User: The target is the DUF1176 domain-containing protein from Rhizobium fredii.

Target sequence: MEPIVARLSARQTLWGICNWAAAYNIGYSFFIVAEGQVTPVVFEDHGSSNGRFQNGVSVLTELVNPSISRDGLTLSATNAGRGAGDCGEKGEWVWDGERFQLLRYGRLDTCRGIVASEWPVIYRANRE

Starting minibinder: QPLLEISQDGDKLTLRFSPKNAKLAFRLRKSMRKDLIALAEEVFDPSAPAIELEERKEGDSYVFTLSAKKAKKR

Co-folded model of the target and the binder:
């Protein structure tokens, strides 16, 4: 599996490294390299099935089936419930200069042939 | 608890890989070694000598230690 590498700023590089793979889901851990330091990345979570509790807050320490936007600042992930990819969870996060903020989270628990782009969004950040 | 944990101590970068599935560990280790070397090249001075990678097994986990090669001491 290819790593995800993106420039977050002049001094920060995002590294995503595959550490888990199954038939239809692959998992990545993310790190920021800045000025000779490596820091693990956590992602804001809104009730994902693979969320982890850290310091009183639910976070994701891995993303499933991630992809990066052209500008390198938005990560998306789709955690497929089965190989057909017609159910599961989806999320998008944007780098705000300090952390990945959750833009939207969607899920569909019942597998009925519906593609991820049509799964209900149950959380959406309001940036007015 | 993450599948890939990282710690950094001076001139060493240590990563602990704790695979969920032993069958897939073999394939992931090979690609992971390459990816970790590339990451370490960015962590350490880009003009530095090649990265040394040591790997050892601890229980069900694999520990990778990466450092920049150093000139021989005299």

Advisor: All structures and outcomes here come from computational prediction, and none is measured in an assay.

User: What happens with binder mutations Leu4 to Val and Leu39 to Phe?

Advisor: The pair is predicted to be strongly deleterious. On the binder's first strand, Val4 keeps target Asn19 but loses Ile17 and Phe31, while Phe39 on the helix adds target Ile17. Lost hydrophobic packing at position 4 may outweigh that gain, though neither mutation is isolated.

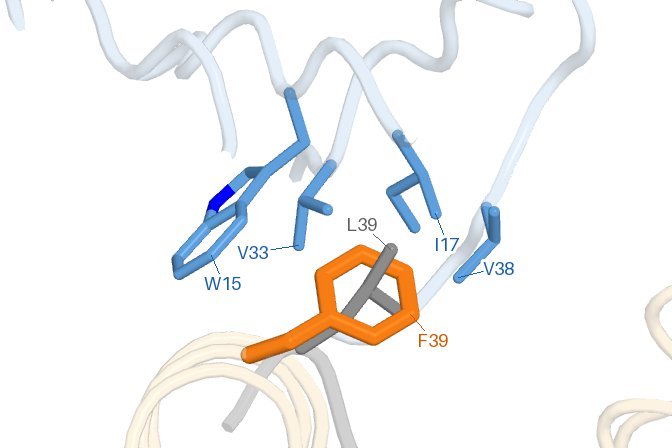
Leu39 to Phe, with the old side chain gray, the new one orange, and target Trp15, Ile17, Val33 and Val38 blue. Only one of the repeated predictions is pictured each time, with dashes for its possible hydrogen bonds; the text goes by what most predictions agree on, which may be fewer bonds.

User: And Leu4 to Lys with Asp35 to Tyr?

Advisor: This variant scores far below the start. Lys4 makes no stable contact where leucine covered target Ile17, Asn19 and Phe31, suggesting that a charge suits this largely nonpolar patch poorly. On the helix, Tyr35 keeps target Pro3 but loses Ile17, and the binder shifts position.

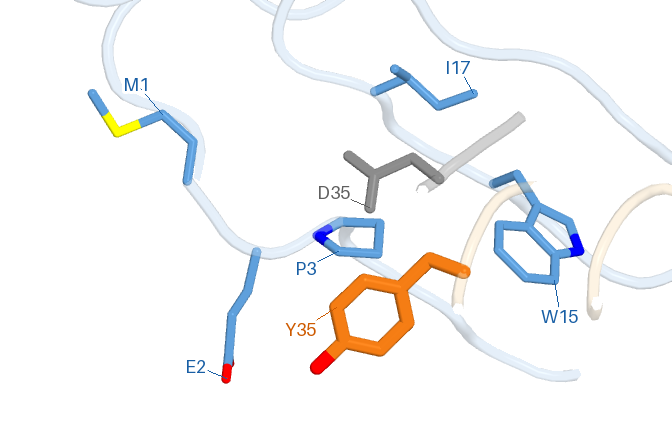
Asp35 to Tyr, with target Pro3, Trp15 and Ile17.

User: What about Leu36 to Ile?

Advisor: It is predicted to be neutral, so the start remains the best design so far. Both side chains only graze target Ile17 from the helix, and their similar size and hydrophobicity probably make them interchangeable.

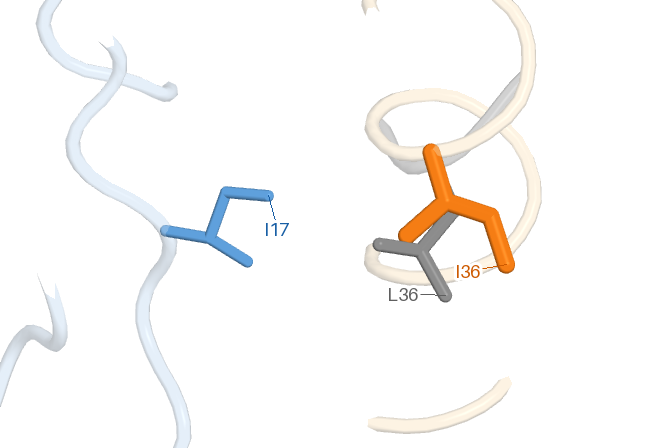
Leu36 to Ile, with target Ile17.

User: How do Leu24 to Val and Asp35 to Met fare?

Advisor: The modelled interaction gets much weaker. These helix positions change little locally: Val24 still brushes target Ala21, and Met35 retains target Pro3 and Ile17. Binder Ile6 loses target Val38 and Pro40, but the contacts at the mutated sites do not explain the drop.

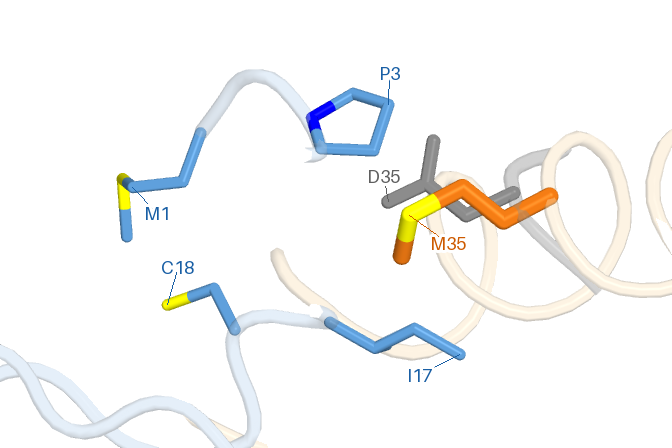
Asp35 to Met, with target Met1, Pro3, Ile17 and Cys18.

User: What does Leu36 to Glu do?

Advisor: It is predicted to be severely damaging, and the binder can no longer be placed reliably. Leu36 hardly reaches target Ile17, and isoleucine is tolerated, so a hydrophobic residue here may support the binder's own fold.

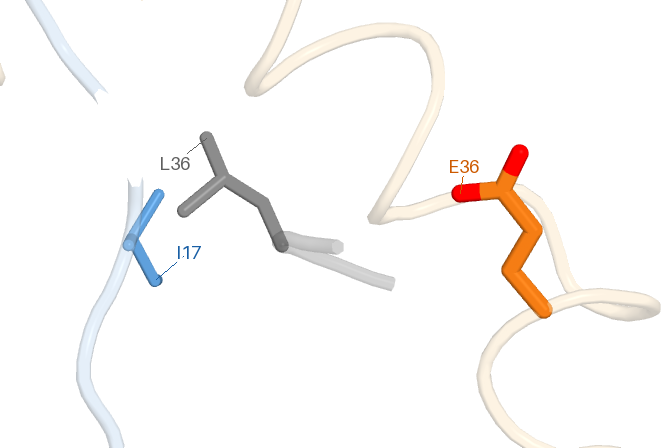
Leu36 to Glu, laid onto the earlier design's pose, with target Ile17.

User: And Leu3 to Phe with Asp35 to Pro?

Advisor: The pair is inferior to the start by the score. In the binder's opening loop, Phe3 still lies against target Asn19, Trp20 and Glu62 but loses the backbone hydrogen bond to Glu62. Pro35 gives up target Ile17 and may distort the helix, so either mutation could be responsible.

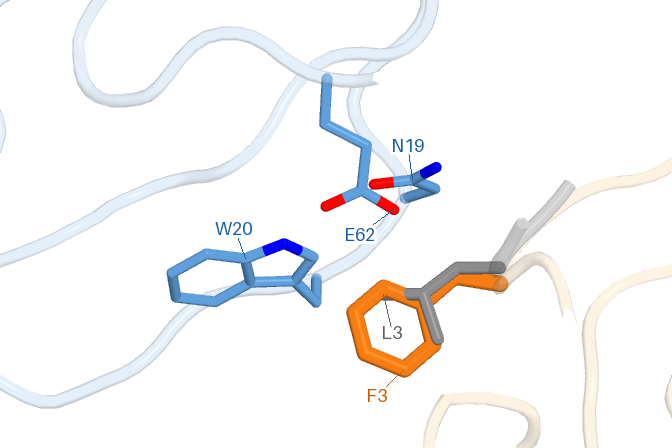
Leu3 to Phe, with target Asn19, Trp20 and Glu62.

User: What about Ala38 to Glu?

Advisor: This is predicted to be tolerated, with no gain. Like alanine, glutamate rests against target Trp15 from the helix, perhaps leaving its charged tip in solvent.

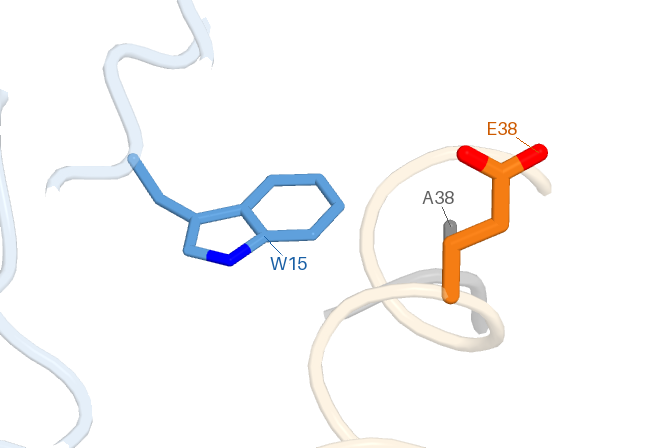
Ala38 to Glu, with target Trp15.

User: How does Lys20 to Arg compare?

Advisor: It scores about level with the start. Lysine in this binder loop touches target Trp20, whereas arginine finds no consistent partner, which suggests the contact contributes little.

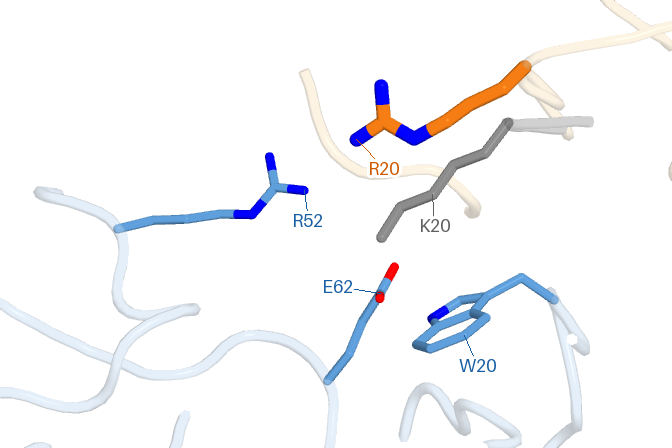
Lys20 to Arg, with target Trp20, Arg52 and Glu62.

User: And Ala38 to Leu?

Advisor: The modelled interaction is essentially unchanged. Leucine still meets only target Trp15, and binder Asp35 loses target Ile17, as it does with Glu38. Extra hydrophobic bulk apparently offers nothing here.

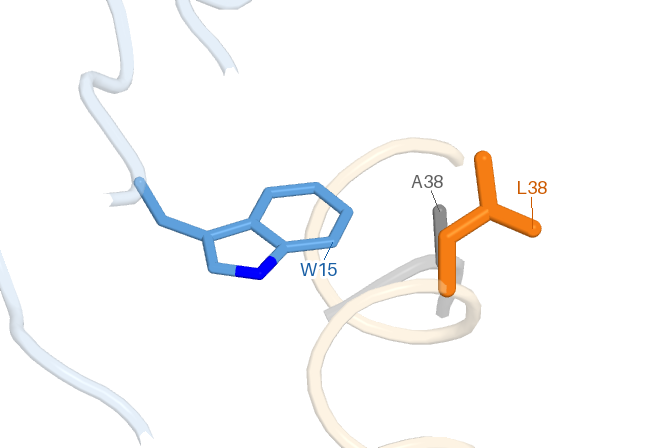
Ala38 to Leu, with target Trp15.

User: What comes of Ile6 to Trp with Phe17 to Thr?

Advisor: Together they are predicted to be deleterious. Trp6 on the first strand keeps target Phe31, Val38 and Pro40, while Thr17 on the second trades packing against target Asn19 for a hydrogen bond. Some contacts appear elsewhere, but binder Leu3 loses target Trp20, and binder Leu4 loses target Ile17 and Asn19. The changed side chain sizes may unseat that end of the strand.

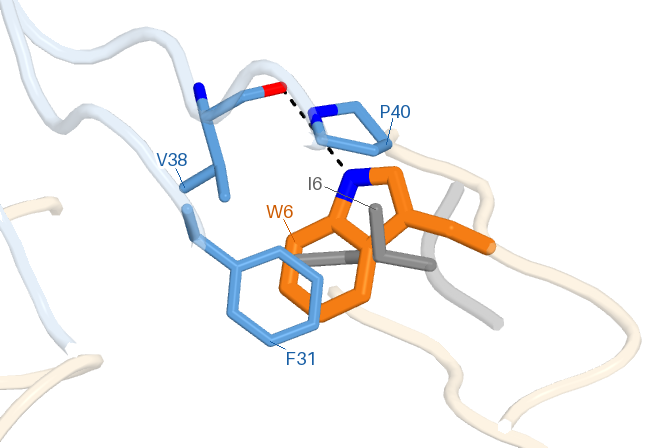
Ile6 to Trp, with target Phe31, Val38 and Pro40.

User: What about Leu24 to Met with Met32 to Phe?

Advisor: This variant scores below the start. Met24 gains target Trp20, and Phe32 switches from target Asn19 to Ile17. Further along the helix, Asp35 loses target Ile17 and Leu39 loses target Val33. The rigid ring may displace its neighbours, though its effect is not isolated.

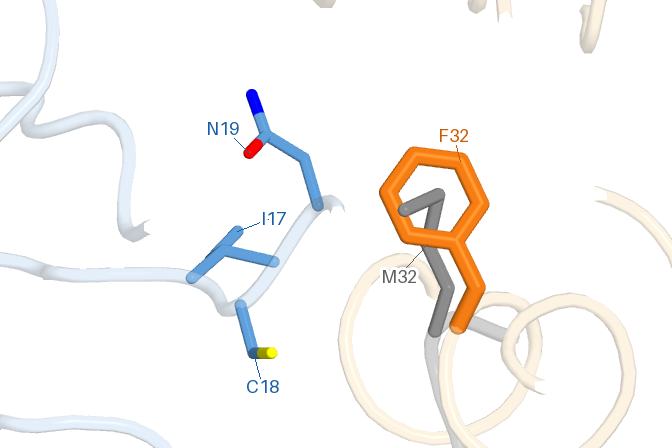
Met32 to Phe, with target Ile17, Cys18 and Asn19.

User: And Gln8 to Asn?

Advisor: The modelled interaction gets weaker. From the first strand, Gln8 hydrogen bonds to the backbone of target Gly36 and Val38 and lies against Gln37. Asn8 only skims these residues, so its amide, on a chain one carbon shorter, probably cannot reach.

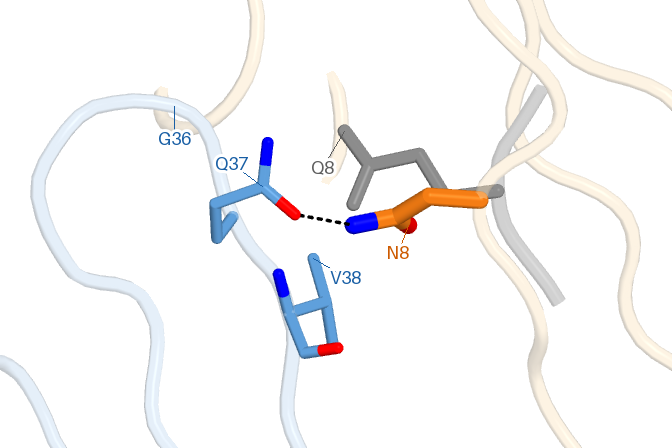
Gln8 to Asn, with target Gly36, Gln37 and Val38.

User: How does Val43 to Gln fare?

Advisor: It is far inferior by the score, with no dependable placement of the binder. Val43 on the helix nestles against target Val33, Gly36 and Val38, a nonpolar spot that probably cannot accommodate a longer, polar side chain.

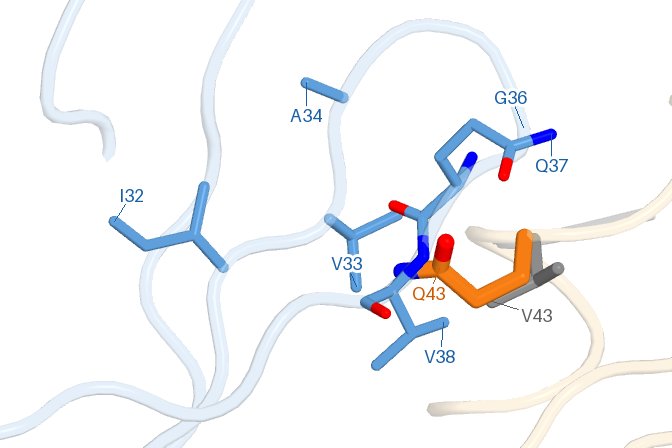
Val43 to Gln, laid onto the earlier design's pose, with target Val33, Gly36 and Val38.

User: What about Leu13 to Ala with Lys20 to Val?

Advisor: The combination is predicted to be highly damaging, leaving the binding mode uncertain. Originally, Leu13 on the second strand contacts target Val38, and Lys20 contacts target Trp20. Since Arg20 loses that contact harmlessly, a cavity left by Ala13 is a plausible cause, but Val20 could also disturb its loop.

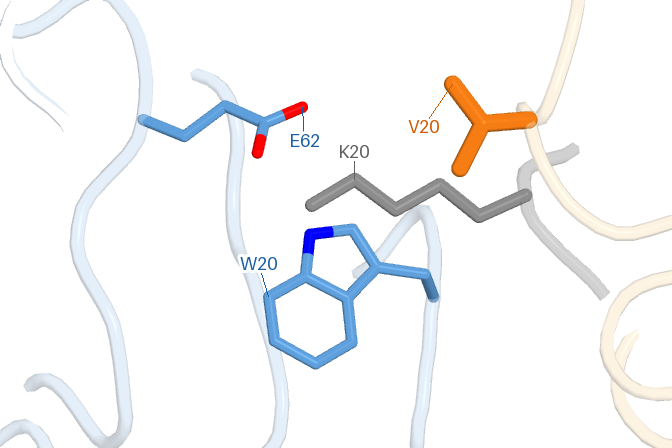
Lys20 to Val, with target Trp20 and Glu62.

User: And Leu3 to Arg?

Advisor: It is predicted to be beneficial, making this the best design so far. Arg3 preserves the packing against target Asn19, Trp20 and Glu62, and forms a salt bridge with Glu62 in place of the backbone hydrogen bond. Its long stem likely stands in for leucine while its positive tip complements the acid.

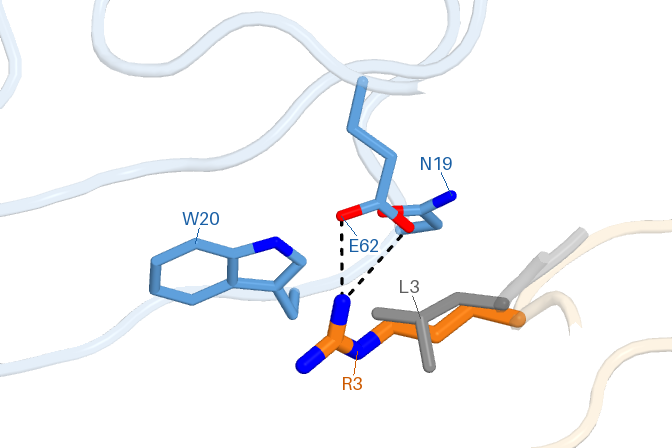
Leu3 to Arg, with target Asn19, Trp20 and Glu62.

User: Keeping Arg3, what do Ala38 to Thr and Glu42 to Gln do?

Advisor: They are predicted to be neutral and are not carried forward. Thr38 still touches target Trp15. Gln42 on the helix loses glutamate's salt bridge to target Arg7 and its contacts with Thr13 and Val33, but keeps the hydrogen bond to Trp15 and packs against that ring. This salt bridge therefore seems dispensable.

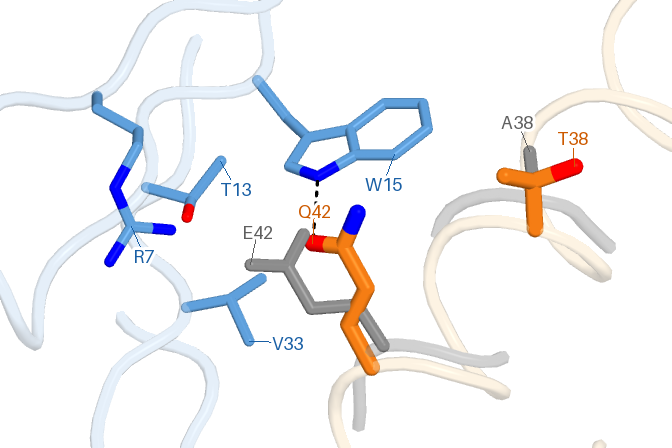
Glu42 to Gln and Ala38 to Thr, with target Arg7, Thr13, Trp15 and Val33.

User: What about Leu39 to Trp with Glu42 to Leu?

Advisor: The variant scores far below the best design so far, and no trustworthy complex emerges. Tryptophan may be too bulky where Leu39 meets target Trp15 and Val33, while Leu42 cannot make glutamate's polar bonds to target Arg7, Thr13 and Trp15. Either could account for the loss.

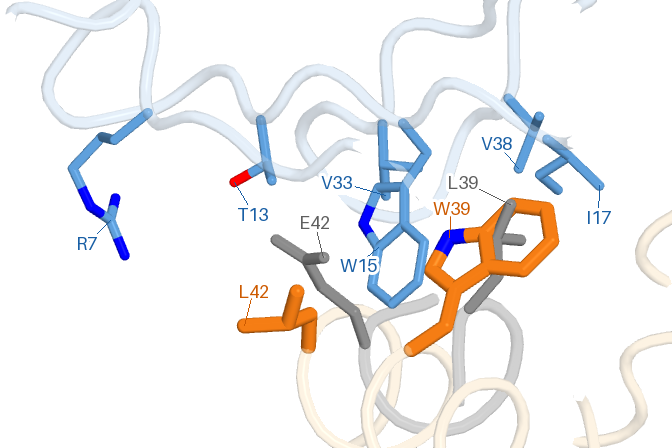
Leu39 to Trp and Glu42 to Leu, with target Arg7, Thr13, Trp15 and Val33.

User: And Leu24 to Gln with Leu39 to Met?

Advisor: The modelled interaction gets stronger, and both mutations join Arg3. Where Leu24 only brushed target Ala21, Gln24 hydrogen bonds to its backbone and packs against target Trp20. Binder Arg27 also bonds to that backbone. Met39 extends from target Trp15 and Val33 to Ile17, Phe31 and Val38, probably because its flexible chain follows the hydrophobic surface. The two contributions cannot be separated.

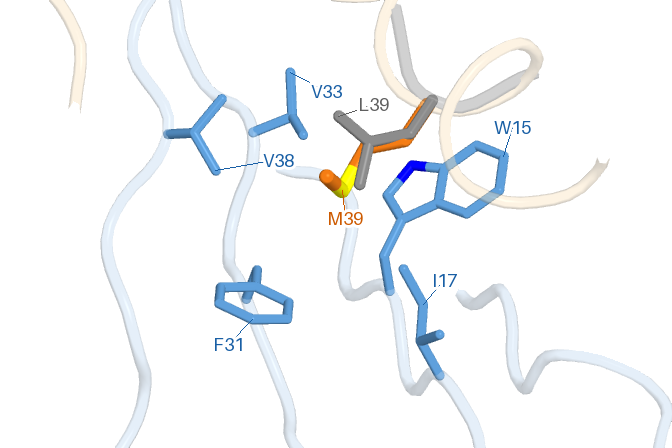
Leu39 to Met, with target Trp15, Ile17, Phe31, Val33 and Val38.

User: Which design is best overall?

Advisor: The one carrying Leu3 to Arg, Leu24 to Gln and Leu39 to Met. It scores above the start and has a confidently predicted interface.

Final sequence: QPRLEISQDGDKLTLRFSPKNAKQAFRLRKSMRKDLIAMAEEVFDPSAPAIELEERKEGDSYVFTLSAKKAKKR

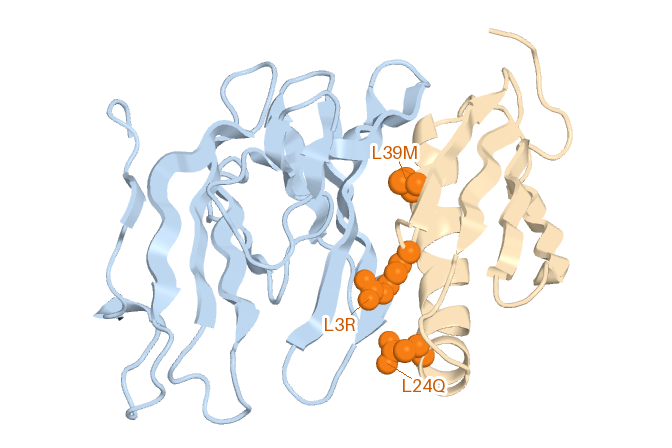
The final complex, with the target pale blue, the binder pale orange and the side chains that differ from the start as orange spheres.

User: What does this target want from a binder?

Advisor: The predictions favor well-fitted hydrophobic cover for the target's strand residues Trp15, Ile17, Phe31, Val33 and Val38. Binder Leu4, Ile6, Leu13, a flexible Met39 and a compact Val43 supply it, with leucine or isoleucine at 36 probably supporting the fold.

Around that patch, they favor polar binder side chains with enough reach: Arg3 for target Glu62, Gln8 for the backbone of target Gly36 and Val38, and Gln24, seen only alongside Met39, for the backbone of target Ala21. Glutamate or glutamine at binder position 42 keeps a hydrogen bond to target Trp15, and binder position 38 accepts varied side chains.

In the binder, the predictions disfavor shortening Gln8, putting an acid at 36 or placing a longer polar residue at 43. On the less certain evidence of paired mutations, they also disfavor shrinking Leu4 or Leu13, adding a charge at 4, replacing Asp35, and introducing aromatic rings at 3, 6, 32 or 39.